A nanobody against a Streptomyces DUF6197 family protein

The target is a DUF6197 family protein from Streptomyces, possibly a single domain of it: MTPEEILNSAADIIRRDGWYQGDNDNGDSSRGPVCLMGAIGRACTGNSRASIVDTMGDFEPGWEAAGDAVQRVVATIGTDYVGNWNDRRERTAEDVLLTLKKAAND

The starting nanobody, numbered sequentially rather than by an antibody scheme: EVQLVESGGGLVQPGGSLRLSCAASDYTSSIKVTGWYRQAPGKGREFVAAIILGDYANYADSVKGRFTISRDNSKNTVYLQMNSLRAEDTAVYYCAAGGFRRPDLKYWGQGTQVTVSS

Backbone model:
Amino acid sequence: MTPEEILNSAADIIRRDGWYQGDNDNGDSSRGPVCLMGAIGRACTGNSRASIVDTMGDFEPGWEAAGDAVQRVVATIGTDYVGNWNDRRERTAEDVLLTLKKAAND
Amino acid sequence: EVQLVESGGGLVQPGGSLRLSCAASDYTSSIKVTGWYRQAPGKGREFVAAIILGDYANYADSVKGRFTISRDNSKNTVYLQMNSLRAEDTAVYYCAAGGFRRPDLKYWGQGTQVTVSS
């Protein structure tokens, strides 16, 4: 998958499964509501808690694109504290979907 | 070249706590992921926890709820707070770090021993 495809898939996952604050997911890592980073993880692996980077070995061919997708999100929101950004009290699902769309079109 | 130095290991009784530190000698923006792995005698290396960017943390199921990974950018250091330690947590704990792309390859620390024993 390309970084654009990953970001668009993460948006579709949030629309399909719901948006979550406070953790990667609500306890259901394959189908439950997900945070922004969890949606990217589910887009790549089907699991919102899977590591999107294996620092200990060779990446599967899709994982470098996941890193690039994450970096586009960081550039769009202006912070690498993505969990904190997702979890702000005033944040909405629409904010997250717009961020993913903007990062995908960058 | 990045050098990683682990510290904070030691001997602790069951139910006790330790905080491991992983200090980078040359922390740069190229380090995007930092993780902890452990290896008990006669076993393979297993994933413990990782922090991606500033605050996105993932944990192995066996440690979730007991261990917390965090990053202090001002000190170029990642911490592993280990609470409610059990005998099965006894291992050498390794810090590893890298970027998102293969050319930004992983760096490993030398390891720190954690022993949980009565």

All structures and binding changes here are computational predictions, not observations.

The binder's CDR2 lies against target Asn24, Met37 and the stretch from Asp80 to Asn84. Its CDR3 follows the target helix bearing Glu64, Asp68 and Val70, while framework Tyr37 and Trp108 rest on Met56 in a target loop. Mutations are always in the binder, and each mutant is compared with the parent, the best design so far.

G54T+D55L+Y56I greatly weakens predicted binding. In the parent's CDR2, Gly54 pairs backbones with target Asp80, Asp55 hydrogen-bonds to the target backbone at Val82, Gly83 and Asn84, and Tyr56 bonds to target Asn24. Leucine and isoleucine cannot make side-chain hydrogen bonds, which may be why no reliable pose emerges.

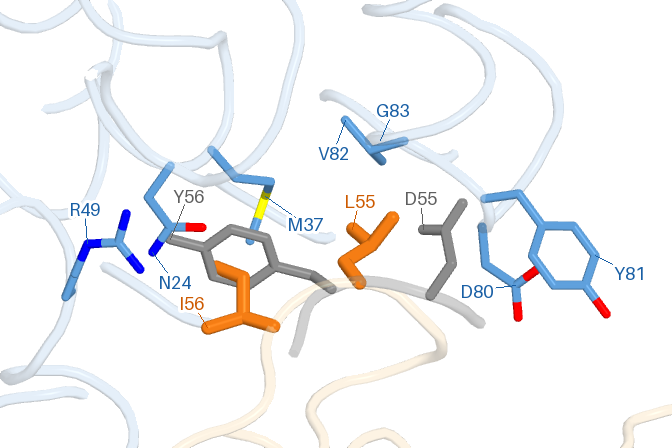
D55L and Y56I near target Asn24, Met37 and Gly83, with old side chains gray, new ones orange and target residues blue. Dashes in these pictures mark polar contacts in a single prediction; the text goes by what most predictions agree on, which may be fewer bonds.

G99S+R101Y+K106A seems to hurt binding in the model. Among these CDR3 residues, Gly99 grazes target Phe59, Arg101 forms a salt bridge with target Asp68, and Lys106 lies on target Met56. The mutant's placement is uncertain, but uncharged tyrosine could not keep that bridge.

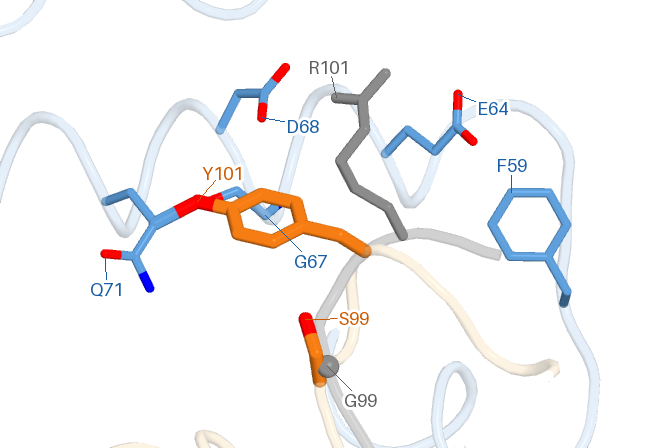
R101Y and G99S near target Phe59, Glu64 and Asp68.

Adding N58Y+F100Y+R101L should make predicted binding much weaker, and no dependable pose is found. Binder Asn58 hydrogen-bonds to target Asn24 in the parent, and Phe100 sits against target Gly67, Val70 and Gln71. A hydroxyl may fit poorly on that largely nonpolar helix face, and leucine again removes the charge facing target Asp68.

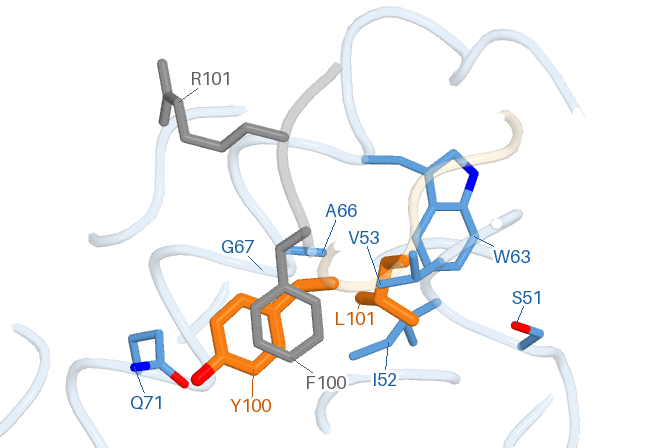
F100Y and R101L overlaid on the parent's pose, near target Val53, Trp63 and Gly67.

It seems that D55L+A96P+F100E is very unfavorable to computed binding. The mutant cannot be placed with confidence. It strips the carboxylate from binder Asp55, puts a charge where Phe100 meets target Val70, and replaces Ala96, which touches target Met56, with backbone-constraining proline. Any of these could be responsible.

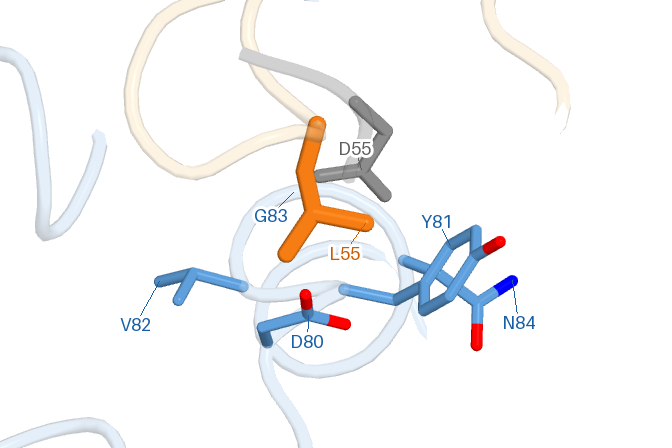
D55L overlaid on the parent's pose, beside target Asp80 to Asn84.

D55Y+G98S+R102F against the target: a probable large impairment, with no trustworthy pose. Binder Gly98 has no steady contact to lose, but Arg102 bonds to the backbone of target Phe59 and pairs with Glu64. Aromatic rings replace both that arginine and Asp55, plausibly disrupting polar contacts in both loops.

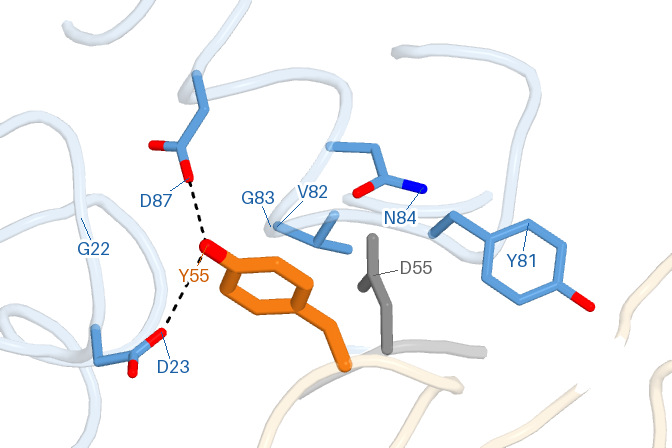
D55Y near target Asp23, Tyr81, Gly83 and Asn84.

Y56K+A57G+R101F sharply weakens modelled binding and leaves the pose unresolved. The parent's Tyr56 ring lies on target Asn24 and Met37, a surface that flexible lysine may cover poorly. Binder Ala57 only brushes target Asn24, though glycine could loosen CDR2, and phenylalanine offers target Asp68 no charge.

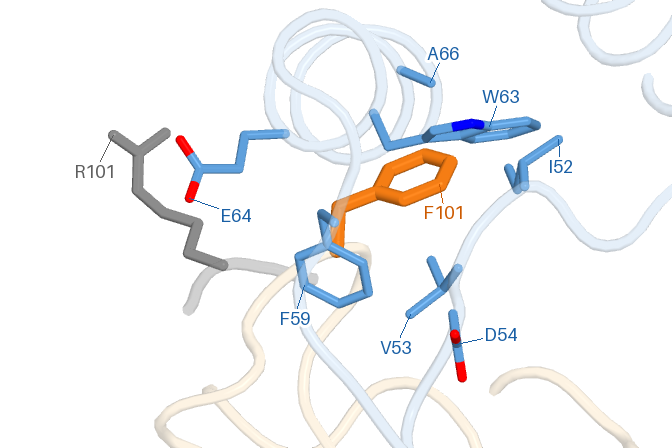
R101F overlaid on the parent's pose, near target Phe59, Trp63 and Glu64.

D55F+G99W+K106Q seems to hurt predicted binding badly. Phenylalanine cannot accept the hydrogen bonds that binder Asp55 takes from the target backbone, tryptophan adds bulk where Gly99 skims target Phe59, and glutamine alters the side chain lying on target Met56. Without a credible pose, these effects cannot be separated.

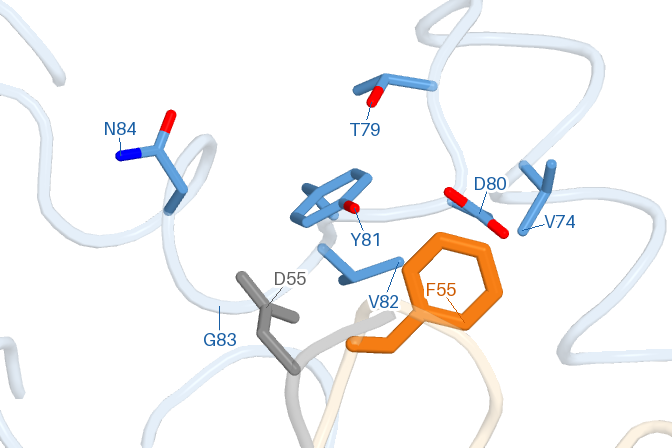
D55F overlaid on the parent's pose, beside target Asp80 to Asn84.

Adding K32L+R102Y+K106A should leave predicted binding about the same. In CDR1, position 32 swaps a faint touch on target Gln71 for one on Val70. Binder Tyr102 loses the arginine's bonds to target Phe59 and Glu64, and Ala106 leaves target Met56. The pose shifts, however, bringing binder Tyr56 onto target Gly83 and binder Arg71 into a salt bridge with target Asp80, which may offset the losses. The parent stays.

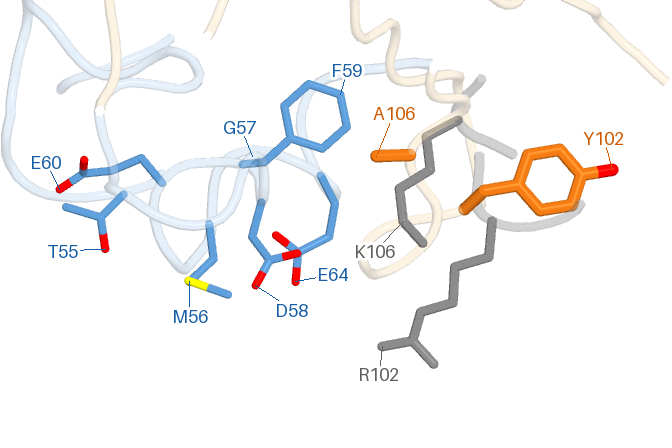
R102Y and K106A near target Met56, Phe59 and Glu64.

It seems that G54S+N58A+G98R is strongly favorable to predicted binding. Where glycine made no steady contact, binder Arg98 lies along target Met56, Phe59 and Trp63 and hydrogen-bonds to the Thr55 backbone. Arginine suits such a site, having a long nonpolar stem and a hydrogen-donating tip. Binder Ser54 keeps the backbone pairing with target Asp80, adds another hydrogen bond to it and touches Tyr81. Binder Ala58 gives up the bond to target Asn24 and merely grazes Arg49 and Val53. Elsewhere, binder Lys64 pairs with target Asp25, and binder Lys106 bonds to the target Gly57 backbone. The credit cannot be divided, and all three mutations enter the new parent.

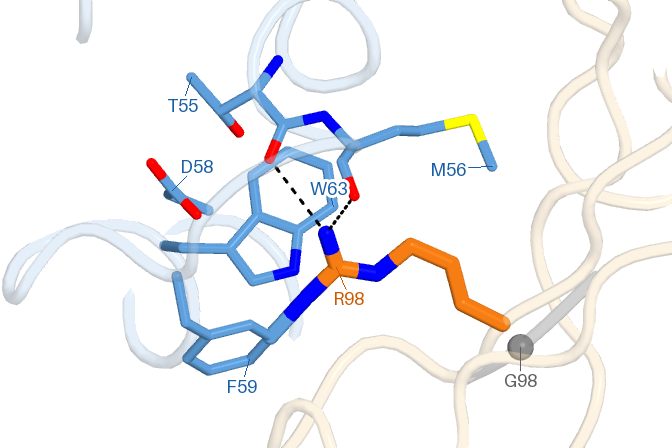
G98R near target Thr55, Met56, Phe59 and Trp63.

S54R+A58V+L105G against the target: a probable improvement. Binder Arg54 retains the backbone pairing and now forms a salt bridge with target Asp80. Binder Val58 fills out against target Arg49, Ala50 and Ser51, where alanine hardly reached. Position 105 in CDR3 has no steady contact either way. In the framework, Tyr37 gains a hydrogen bond to target Thr55 and Arg45 meets target Met56. Binder Val33, Phe47 and Lys64 lose contact with target Met56, Val53 and Asp25, respectively. Fuller packing or the new bridge may explain the gain, and this mutant becomes the parent.

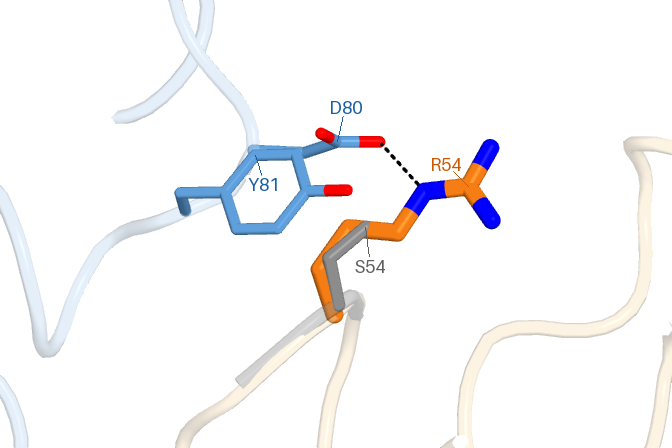
S54R beside target Asp80 and Tyr81.

Y56L+R102H+K106L greatly weakens predicted binding, and no pose is convincing. In this parent, Tyr56 lies against target Cys35 and Met37 and hydrogen-bonds to Asn24 and the Gly38 backbone. Leucine has neither its reach nor its hydroxyl. The mutant also alters binder Arg102, resting on target Phe59, and removes the amine of binder Lys106 near target Gly57.

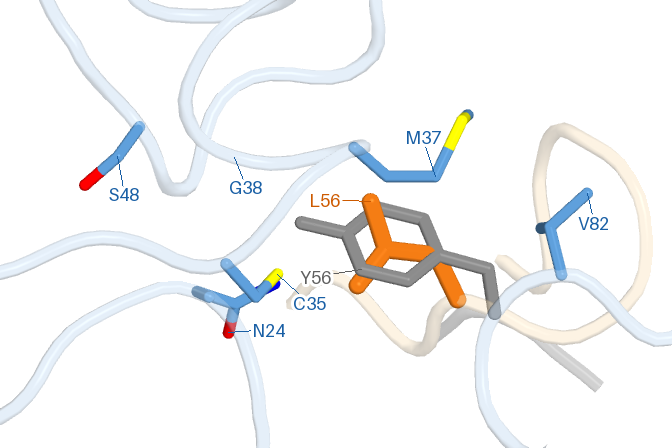
Y56L overlaid on the parent's pose, near target Asn24, Cys35, Met37 and Gly38.

A57P+R98L+K106D seems to do great harm to modelled binding. The backbone of binder Ala57 bonds to target Asn24, and proline could distort it. Binder Arg98 now lies on target Val53 and Thr55 and bonds to the Asp54 backbone. Leucine cannot supply that bond, nor can aspartate copy the one from Lys106 to target Gly57. The mutant's own pose is indeterminate.

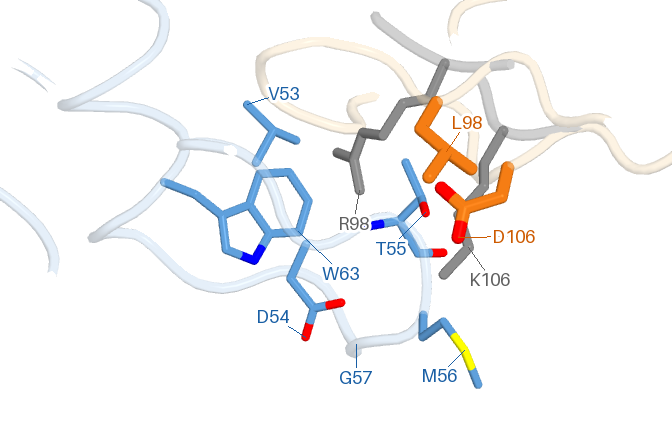
R98L and K106D overlaid on the parent's pose, along target Val53 to Gly57.

Adding D55L+R98F+F100S should make predicted binding far weaker. Binder Asp55 and Arg98 both lose the groups that bond to the target backbone, and serine is too small to cover target Val53, Gly67, Val70 and Gln71 as Phe100 does. Together, these losses could explain why no pose is secure.

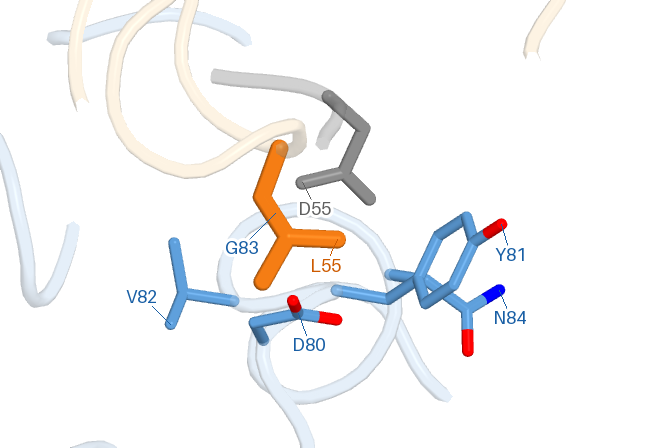
D55L overlaid on the parent's pose, beside target Tyr81 to Asn84.

It seems that L53I+R98V+R102N is highly unfavorable to computed binding. In CDR2, Leu53 nestles against target Val70, Asp80 and Val82. Isoleucine is equally hydrophobic but branches nearer the backbone, so it may fit differently. Both CDR3 arginines, facing target Thr55 and Phe59, are shortened too, and with the pose in doubt the blame cannot be assigned.

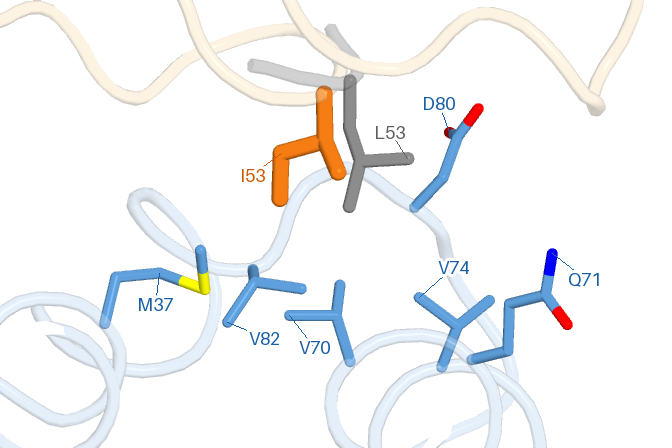
L53I near target Val70, Val74, Asp80 and Val82.

R54E+D55I+R98I against the target: a probable severe impairment, with no reliable placement. Glutamate reverses the charge facing target Asp80, while the isoleucines cannot reproduce the side-chain bonds from binder Asp55 and Arg98 to the target backbone. The charge reversal need not be the cause.

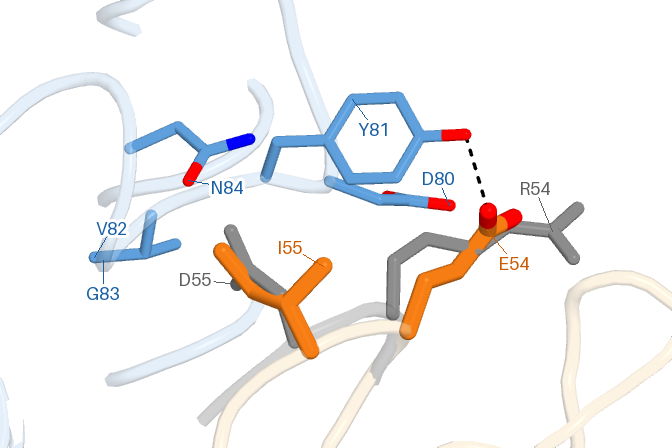
D55I and R54E beside target Asp80 to Asn84.

K32S+L53H+R54K markedly weakens predicted binding. Binder Lys32 scarcely meets target Gln71, and lysine at 54 preserves the positive charge facing target Asp80. Polar histidine in place of Leu53, between target Val70 and Val82, is therefore the likeliest problem, though no dependable pose confirms it.

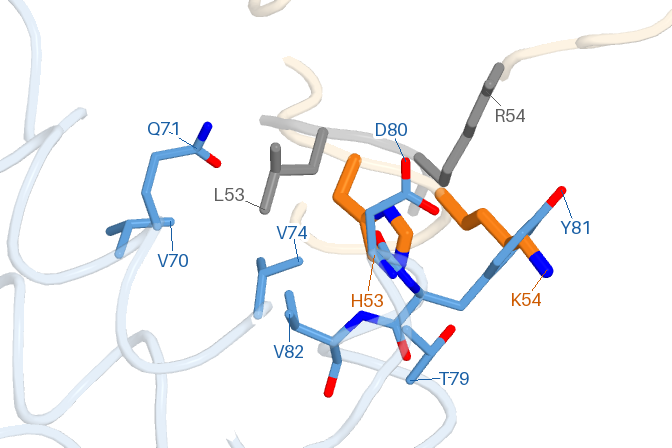
L53H and R54K overlaid on the parent's pose, near target Val70, Asp80 and Val82.

L53K+Y56L+F100Y seems to hurt predicted binding severely, and its pose is uncertain. Lysine and tyrosine bring polar groups to the surface around target Val70, which binder Leu53 and Phe100 share, and burying such groups is generally costly. Leucine at 56 also forfeits the tyrosine's hydrogen bonding.

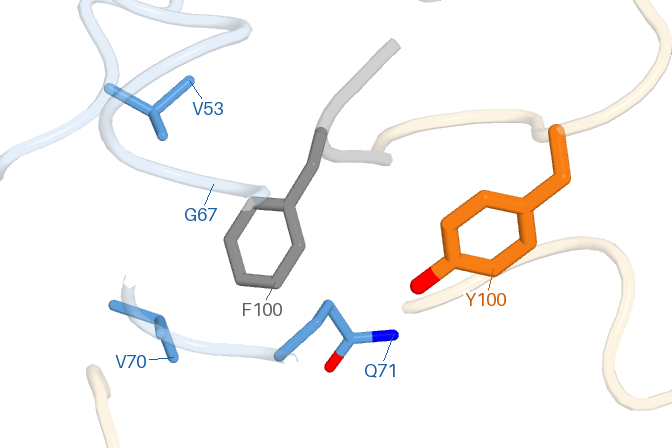
F100Y overlaid on the parent's pose, near target Val53, Gly67, Val70 and Gln71.

Adding I52F+L53V+F100A should make modelled binding much weaker. Binder Ile52, which touches target Met37, grows, while Leu53 and Phe100 shrink away from target Val70. No firm pose results. All the replacements are nonpolar, suggesting that shape matters here as well as hydrophobicity.

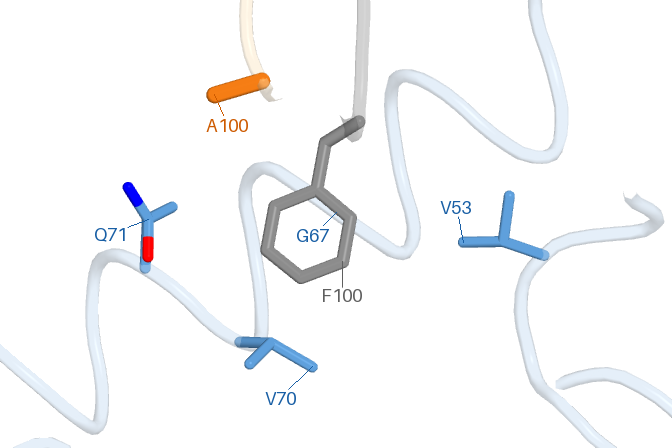
F100A overlaid on the parent's pose, near target Val53, Gly67, Val70 and Gln71.

It seems that R54E+P103S+K106D is of little consequence for predicted binding. Binder Glu54 loses the salt bridge and sits close to the like charge of target Asp80, yet keeps the backbone pairing and the packing on Asp80 and Tyr81. Position 103 in CDR3 still has no steady contact, binder Asp106 only brushes target Gly57, and binder Asn73 loses its bond to target Tyr81. The contacts do not explain why these losses cost so little, but the bridge appears dispensable. The parent stays.

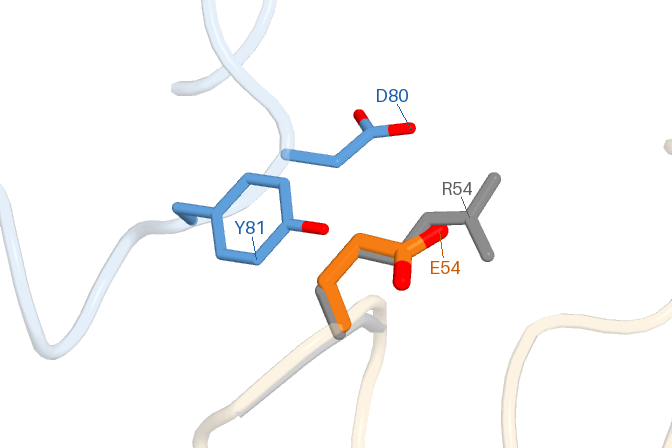
R54E beside target Asp80 and Tyr81.

The best design carries G54R+N58V+G98R+L105G. It has a confidently modelled interface and is predicted to bind far better than the start: EVQLVESGGGLVQPGGSLRLSCAASDYTSSIKVTGWYRQAPGKGREFVAAIILRDYAVYADSVKGRFTISRDNSKNTVYLQMNSLRAEDTAVYYCAARGFRRPDGKYWGQGTQVTVSS

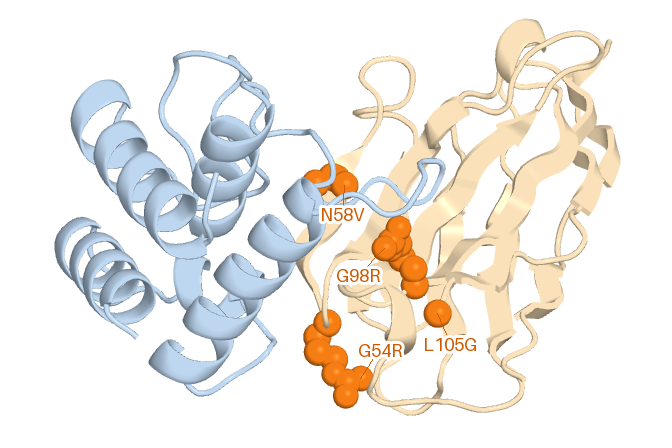
The final complex, target pale blue and binder pale orange, with side chains that differ from the start as orange spheres.

Because mutations come in groups, preferences at single positions are inferences. In CDR2, the predictions favor Asp55 to accept hydrogen bonds from the target backbone at Val82 to Asn84, and Tyr56 to combine packing on target Met37 with hydrogen bonding nearby. Binder Leu53 and Phe100 supply closely fitting nonpolar side chains around target Val70, and Val58 adds modest bulk against target Arg49 to Ser51. In CDR3, the predictions favor Arg98 reaching the target loop around Thr55 and Arg101 facing target Asp68, with framework Tyr37, Arg45 and Trp108 covering target Met56.

At binder position 54, backbone pairing with target Asp80 and some packing seem to count for more than charge. Binder positions 32, 102, 103 and 106 can also vary, at least in some combinations. The changes to avoid are those found only in mutants predicted to be weaker: nonpolar or aromatic replacements for Asp55, Arg98 or Arg101, loss of the Tyr56 ring, and polar or reshaped side chains in place of Leu53 or Phe100.